# A minibinder interface on an FCP1 homology domain

The surface covered by this minibinder is built largely from loops, with short helical stretches among them, and mixes aromatic patches with acidic side chains. It belongs to an FCP1 homology domain-containing protein from Eubacteriales. All structures and outcomes described here are computed predictions, not laboratory measurements.

Target sequence: MKVIFLDVDGVLNCQKTEAKCRGFIGVDSKKVKLLKKIVDATDAKIVLSSSWKIGWWKYHKEEQDPEGHYLDQKLKREGLRILDKTTDPNCSMRGEGILNWLDEHIVESFVILDDECFDYELCNLMDRLVKTSFYDDDGGLQEHHVEQAINILRGGHKSKWI

Starting design, 83 residues: SLVLLYRAARFAMKALEERAAELGLSNVTLTVTARMNKKGNISVTSTLLDANGEVILEEVESDDDDDDDDVDVVVIRRRVIPN

Structure prediction before any mutation:
């Protein structure tokens, strides 16, 4: 399968985003439509690699936080769903979380959508990163990021990932 | 919720980084500490230190004034190095 490791804050929103979730910046539907373009072009699966994953559950959806329900509904409106999430200590070692997830799944190619670099360089993941910006006027996911992500997913090299 | 604590810490770091860039600062340390008490109230401290460890800026944002013990803490630290 092809995989998108998805951040939310700075990818599906930016500082200019007006939508709200429980008083904090929510999810911008225009950015979800851009994510849909990547999925439609590649059939990639979405794996959550954001702080939002703390309140998101793959199973037992009735127990997830309101933020998890909000995120699911925003994606569902565009016909998208989150397949799974990564796990890493304190949500601060995102590269390690991605590597651990890749060790447990058969992945032919992947891309990382994030506005921050975290430990991606240390994990040798920088060539997989499509880096967005939270503070740009049209921040978060843009059309040129969609093109970059599709190219990475289509041009991906087979690796040790299982 | 823990989701809001982690997001609050990340947003505060993004704001602190922007502030350092607007001030043209380099060779500084950015620290954000987000704390959540038993009631679920969040307090965020953002600190900007110079190369000597002296405080250039410190801001505290809290959504209440209780002194309850913290039950969850998130700390983010970054160094801004010269280009």

The binder lays its first helix across this surface, from the target's I54 and E67, past F24 and D9, to D115, E116 and Y135. Each variant is made from, and compared with, the best design so far, called the working design.

## The start of the helix

The first variant combines V to Q at position 3 with Y to A at position 6. Our calculations indicate that the pair strongly disfavors complex formation. Both original side chains rest on the target's I54, and the tyrosine also hydrogen-bonds to its N90. No reliable complex emerges, perhaps because alanine leaves that patch uncovered.

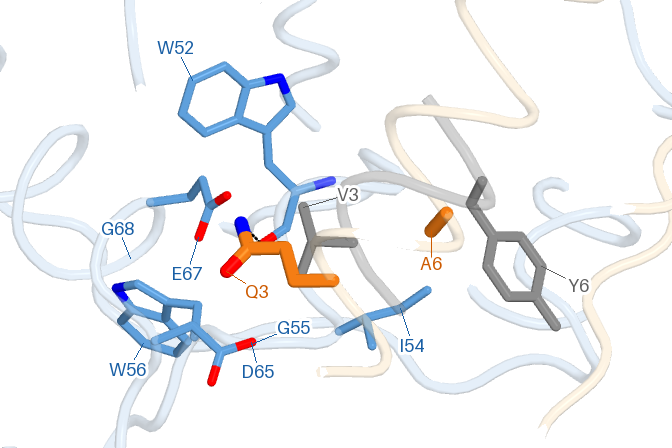
V to Q at position 3 and Y to A at position 6 near the target's I54 and E67, with old side chains gray, new ones orange and target residues blue. The close-ups each come from a single predicted structure, whose polar contacts are dashed; some don't hold up in repeat predictions, and the text doesn't count them.

For L to N at position 4 with R to K at position 7, the predicted effect on binding is strongly negative. The leucine lies against the target's F24, while the arginine forms a salt bridge with D9, hydrogen-bonds to the I25 backbone and packs against W52. The binder's placement becomes uncertain. Lysine keeps the charge but lacks the flat guanidinium group that may serve these partners together.

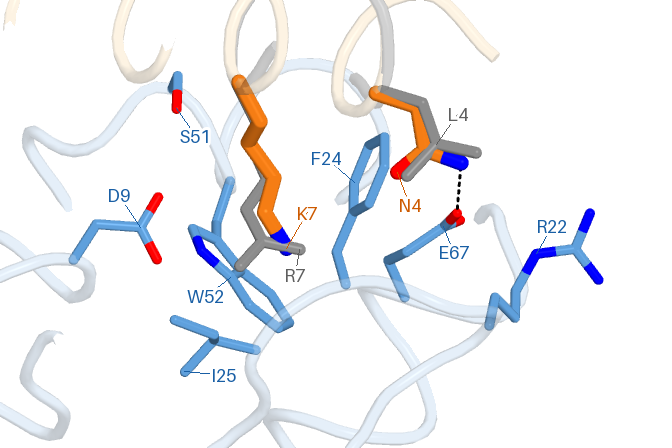
L to N at position 4 and R to K at position 7, with the target's D9, F24, I25 and W52.

With V to E at position 3 and Y to I at position 6, the binder is predicted to underperform the working design badly. Its position is unresolved. Glutamate would bring like charge toward the target's E67, and isoleucine cannot reproduce the hydrogen bond to N90; either could be responsible.

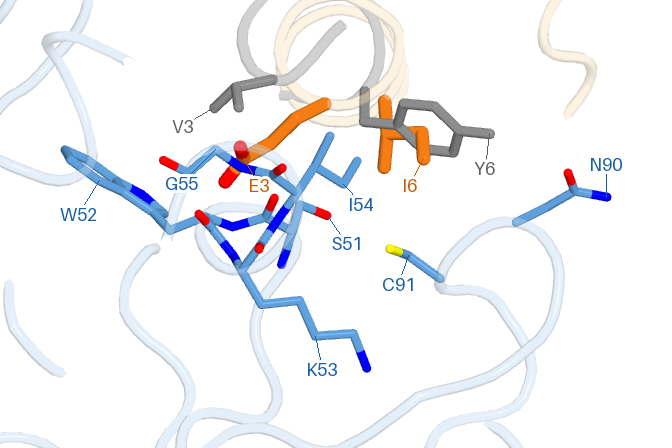
V to E at position 3 and Y to I at position 6, overlaid on the earlier pose near the target's I54 and N90.

For V to T at position 3 with E to L at position 17, predicted binding is higher, and the variant becomes the working design. Threonine keeps valine's shape while adding a hydroxyl. It stays against the target's E67, trades I54 for W52, and hydrogen-bonds to D65 and the G55 backbone. These bonds plausibly help, although position 17, which has no persistent target contact before or after, could contribute indirectly.

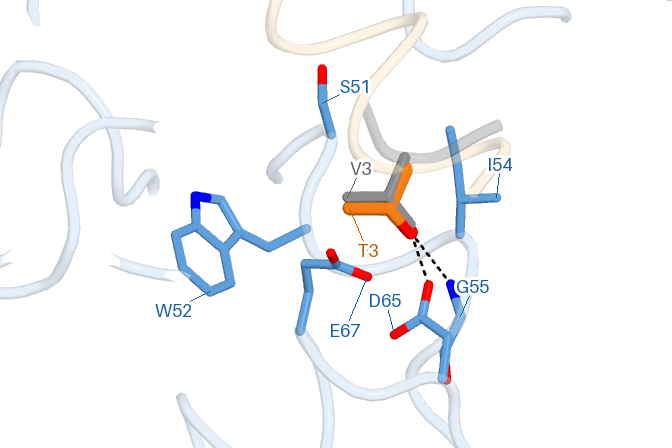
V to T at position 3, with the target's W52, G55, D65 and E67.

## The central charges and their neighbors

The next variant carries L to Q at position 4, R to Q at position 7 and R to H at position 10. Our calculations indicate that they weigh heavily against complex formation. No dependable arrangement is found. The leucine's packing on the target's F24 and E67 is disturbed, and the arginines' salt bridges to D9 and E116 lose their positive partners, so the cause is ambiguous.

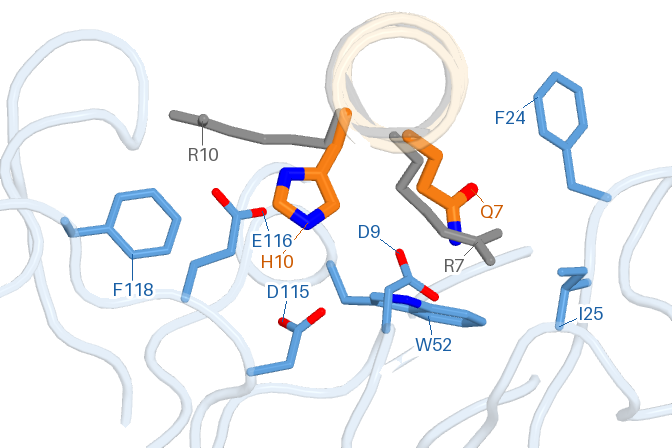
R to Q at position 7 and R to H at position 10, overlaid on the earlier pose near the target's D9 and E116.

The modelled effect of Y to N at position 6 with K to E at position 14 is sharply negative. Asparagine offers the target's I54 little nonpolar surface. Glutamate replaces a lysine that pairs with the target's D115 and E116, probably turning attraction into repulsion, and the complex is left undefined.

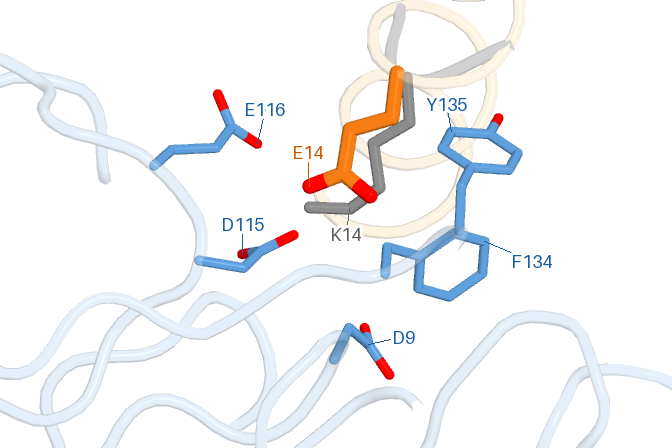
K to E at position 14, overlaid on the earlier pose near the target's D115 and E116.

Given T to F at position 3 and R to S at position 7, the binder is expected to fall far short of the working design. It finds no settled position. Phenylalanine is bulky and cannot hydrogen-bond to the target's D65 or G55, while serine is uncharged and probably too short to reach D9.

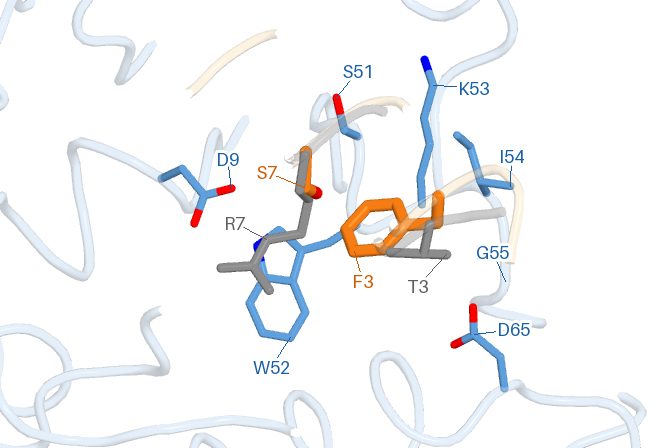
T to F at position 3 and R to S at position 7, overlaid on the earlier pose near the target's D9, W52 and D65.

## The amino terminus and the aromatic contacts

For S to H at position 1, T to V at position 3 and L to F at position 4, predicted binding is much lower. The variant, which cannot be placed reliably, gives up the hydroxyls that bond to the target's E67, D65 and G55, and sets a larger group beside F24. Valine is accommodated in the starting design, so it is unlikely to explain everything.

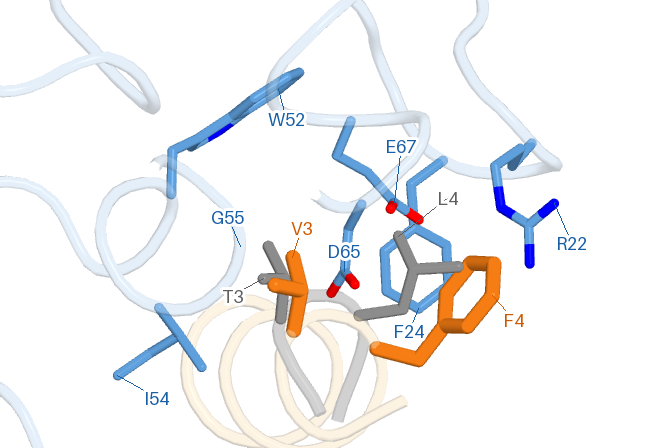
T to V at position 3 and L to F at position 4, with the target's F24, D65 and E67.

Another variant pairs L to M at position 2 with F to A at position 11. Our calculations indicate that complex formation is strongly disfavored. Methionine is a mild replacement for a leucine touching the target's I54. Alanine, however, removes a ring nestled among the target's D9, F24, I25 and F134, the likelier reason that no credible complex forms.

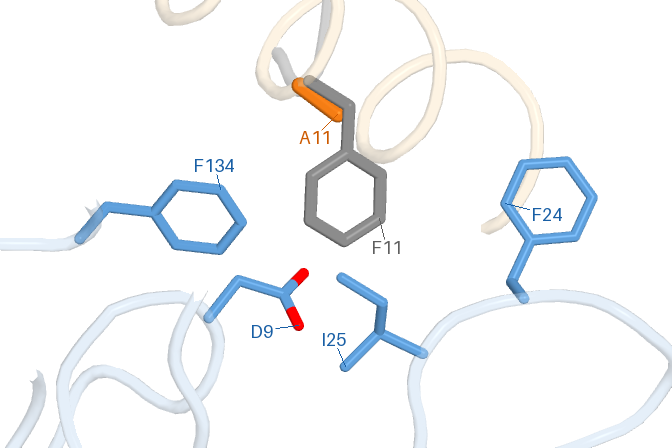
F to A at position 11, overlaid on the earlier pose among the target's D9, F24, I25 and F134.

With S to R at position 1 and E to S at position 18, the computed effect on binding is strongly negative. The original serine hydrogen-bonds to the target's E67, and the glutamate lies against Y135. Arginine might be expected to suit E67, yet the binder's location becomes doubtful. Its size, or reduced packing at position 18, may matter, but the contacts do not decide.

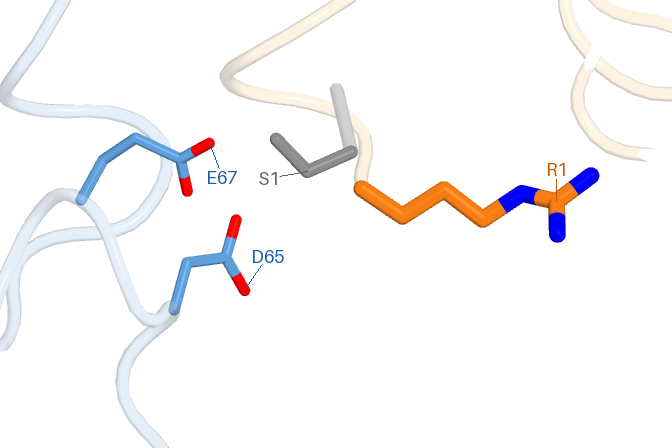
S to R at position 1, with the target's D65 and E67.

Carrying R to Q at position 7 and E to H at position 18, the binder is predicted to perform far below the working design. No trustworthy complex is obtained. Histidine could reasonably lie against the target's Y135 as glutamate does, whereas neutral glutamine cannot maintain the salt bridge to D9.

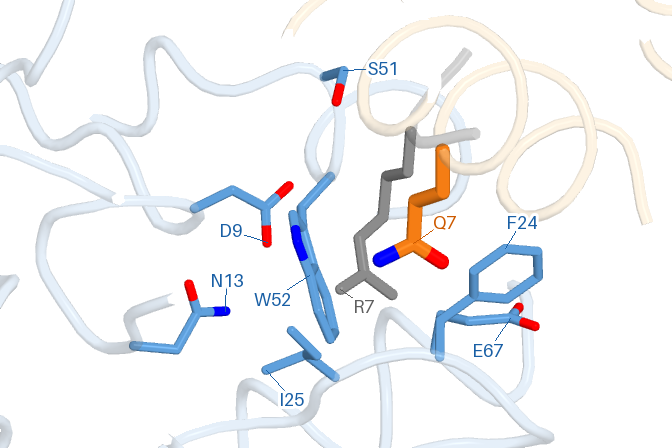
R to Q at position 7, with the target's D9, I25 and W52.

For L to Q at position 4, Y to H at position 6 and E to H at position 18, predicted binding rises, and all three enter the working design. Glutamine still packs on the target's F24, leaves E67, and adds a hydrogen bond to the R22 backbone. The binder's H6 covers I54 and N90 without tyrosine's hydrogen bond, and its H18 rests on Y135, which its K14 no longer packs against.

The gain cannot be assigned to one substitution. However, the binder's Q4 and H18 each appeared earlier alongside glutamine at position 7, which points to loss of that arginine as a cause of those setbacks.

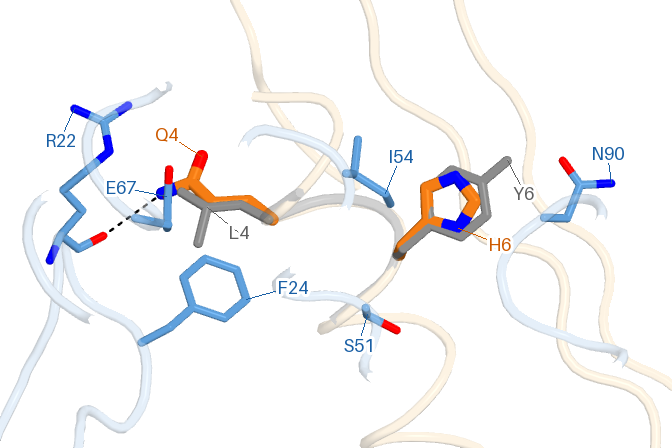
L to Q at position 4 and Y to H at position 6, with the target's R22, F24, I54 and N90.

## Around the target's D9

The following variant combines S to K at position 1, Q to N at position 4 and R to Q at position 7. Our calculations indicate that the set greatly hinders complex formation. The binder has no consistent placement. Lysine replaces the hydroxyl bonded to the target's E67, the shorter asparagine may not reach R22, and D9 again loses its arginine partner.

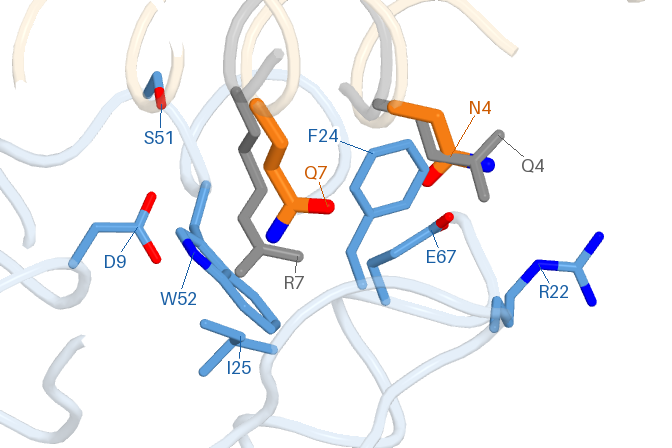
Q to N at position 4 and R to Q at position 7, with the target's D9, R22 and F24.

The predicted effect of Q to R at position 4, F to D at position 11 and I to E at position 42 is severely negative. No clear complex remains. Arginine brings positive charge near the target's R22, and position 42, on a strand, only grazes F24. The most suspect change is aspartate, which puts negative charge in a largely hydrophobic pocket beside the target's D9.

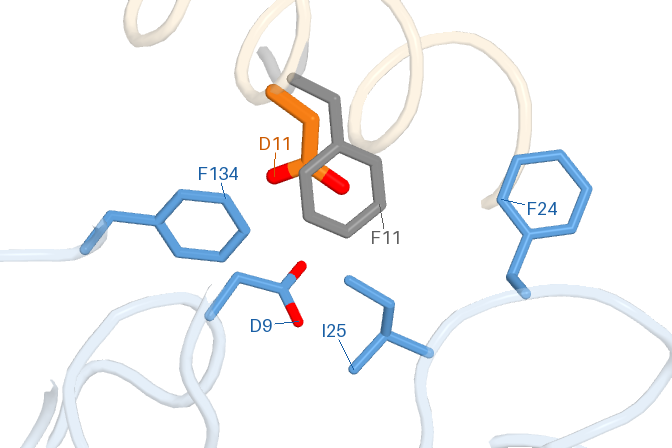
F to D at position 11, overlaid on the earlier pose among the target's D9, F24, I25 and F134.

With R to F at position 7 and K to E at position 14, the binder is predicted to trail the working design by a wide margin. The original residues meet the target's acidic D9, D115 and E116 with positive charge. A neutral ring and a carboxylate cannot do so, which probably explains why the binder cannot be positioned.

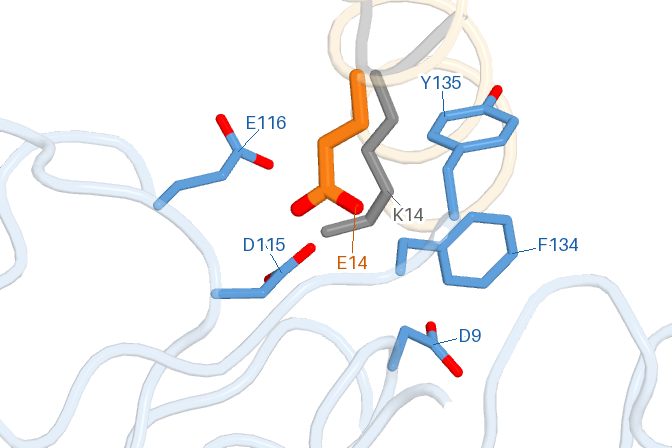
R to F at position 7 and K to E at position 14, overlaid on the earlier pose near the target's D9, D115 and E116.

## The helix flank and the strands

For R to D at position 10 with I to R at position 76, predicted binding is higher, and both are carried forward. The old arginine pairs with the target's E116 and packs on F118, but sits close to the like-charged R94. Aspartate gives up these contacts and hydrogen-bonds to the target's S51.

Position 76 makes no lasting contact in either form. On the same strand, however, the binder's R77 now bonds to the target's N90 backbone, and its R79 takes over the salt bridge with E116. Relieved repulsion and the newly engaged strand may both contribute, though neither substitution is tested alone.

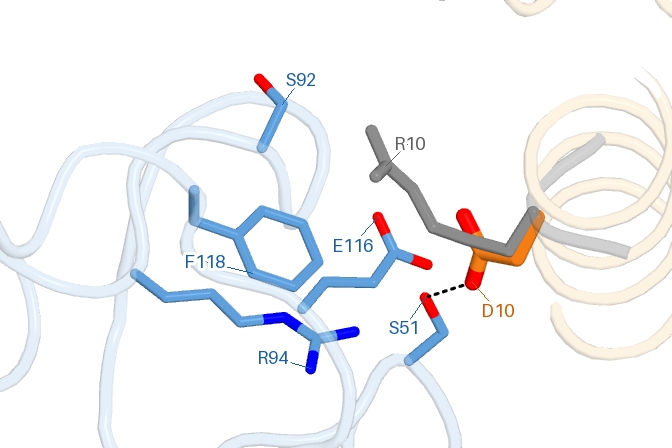
R to D at position 10, with the target's S51, R94, E116 and F118.

For A to G at position 15 with D to T at position 63, our calculations indicate roughly unchanged complex formation, so the working design stands. Position 15 hydrogen-bonds to the target's Y135 through its own backbone, which glycine preserves. Position 63, in a loop, has no steady contact either way.

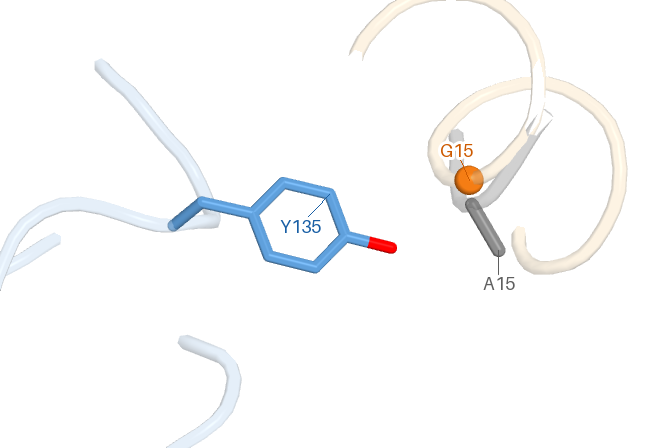
A to G at position 15, beside the target's Y135.

The predicted effect of T to I at position 47 with E to K at position 61 is about neutral, and neither is kept. Both lie on strands and make no persistent target contact before or after, consistent with their small influence.

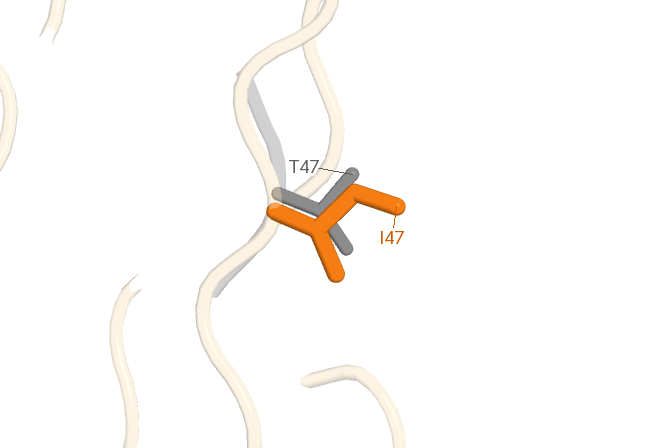
T to I at position 47, with no target residue near enough to be drawn.

## What the target asks of a binder

The best design overall carries T3, Q4, H6, D10, L17, H18 and R76. It is predicted to bind far better than the starting design, with a confidently modelled interface.

Final sequence: SLTQLHRAADFAMKALLHRAAELGLSNVTLTVTARMNKKGNISVTSTLLDANGEVILEEVESDDDDDDDDVDVVVRRRRVIPN

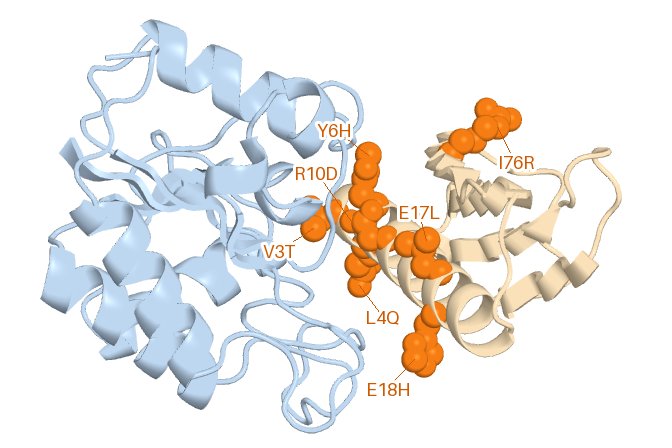
The final complex, with the target pale blue, the binder pale orange and side chains that differ from the start as orange spheres.

The predictions favor a helix anchored by the binder's R7, F11 and K14, although every substitution there comes with others. Arginine at position 7 serves the target's D9, I25 and W52, and no variant replacing it holds up, even with lysine. Position 11 appears to need a large hydrophobic ring, and position 14 a positive charge for the target's D115 and E116.

Around this core, the predictions favor small hydroxyl-bearing residues at positions 1 and 3, glutamine at position 4 to reach the target's R22 backbone, and a ring capable of polar contacts at position 6. Histidine suits position 18 beside the target's Y135. Aspartate at position 10 is favored together with arginine at position 76, in a design whose R77 and R79 also reach the target.

The changes to avoid, on these predictions, are bulk at positions 1 and 3, loss of the ring at position 6 or 11, removal of the arginine at position 7, and negative charge at position 11 or 14.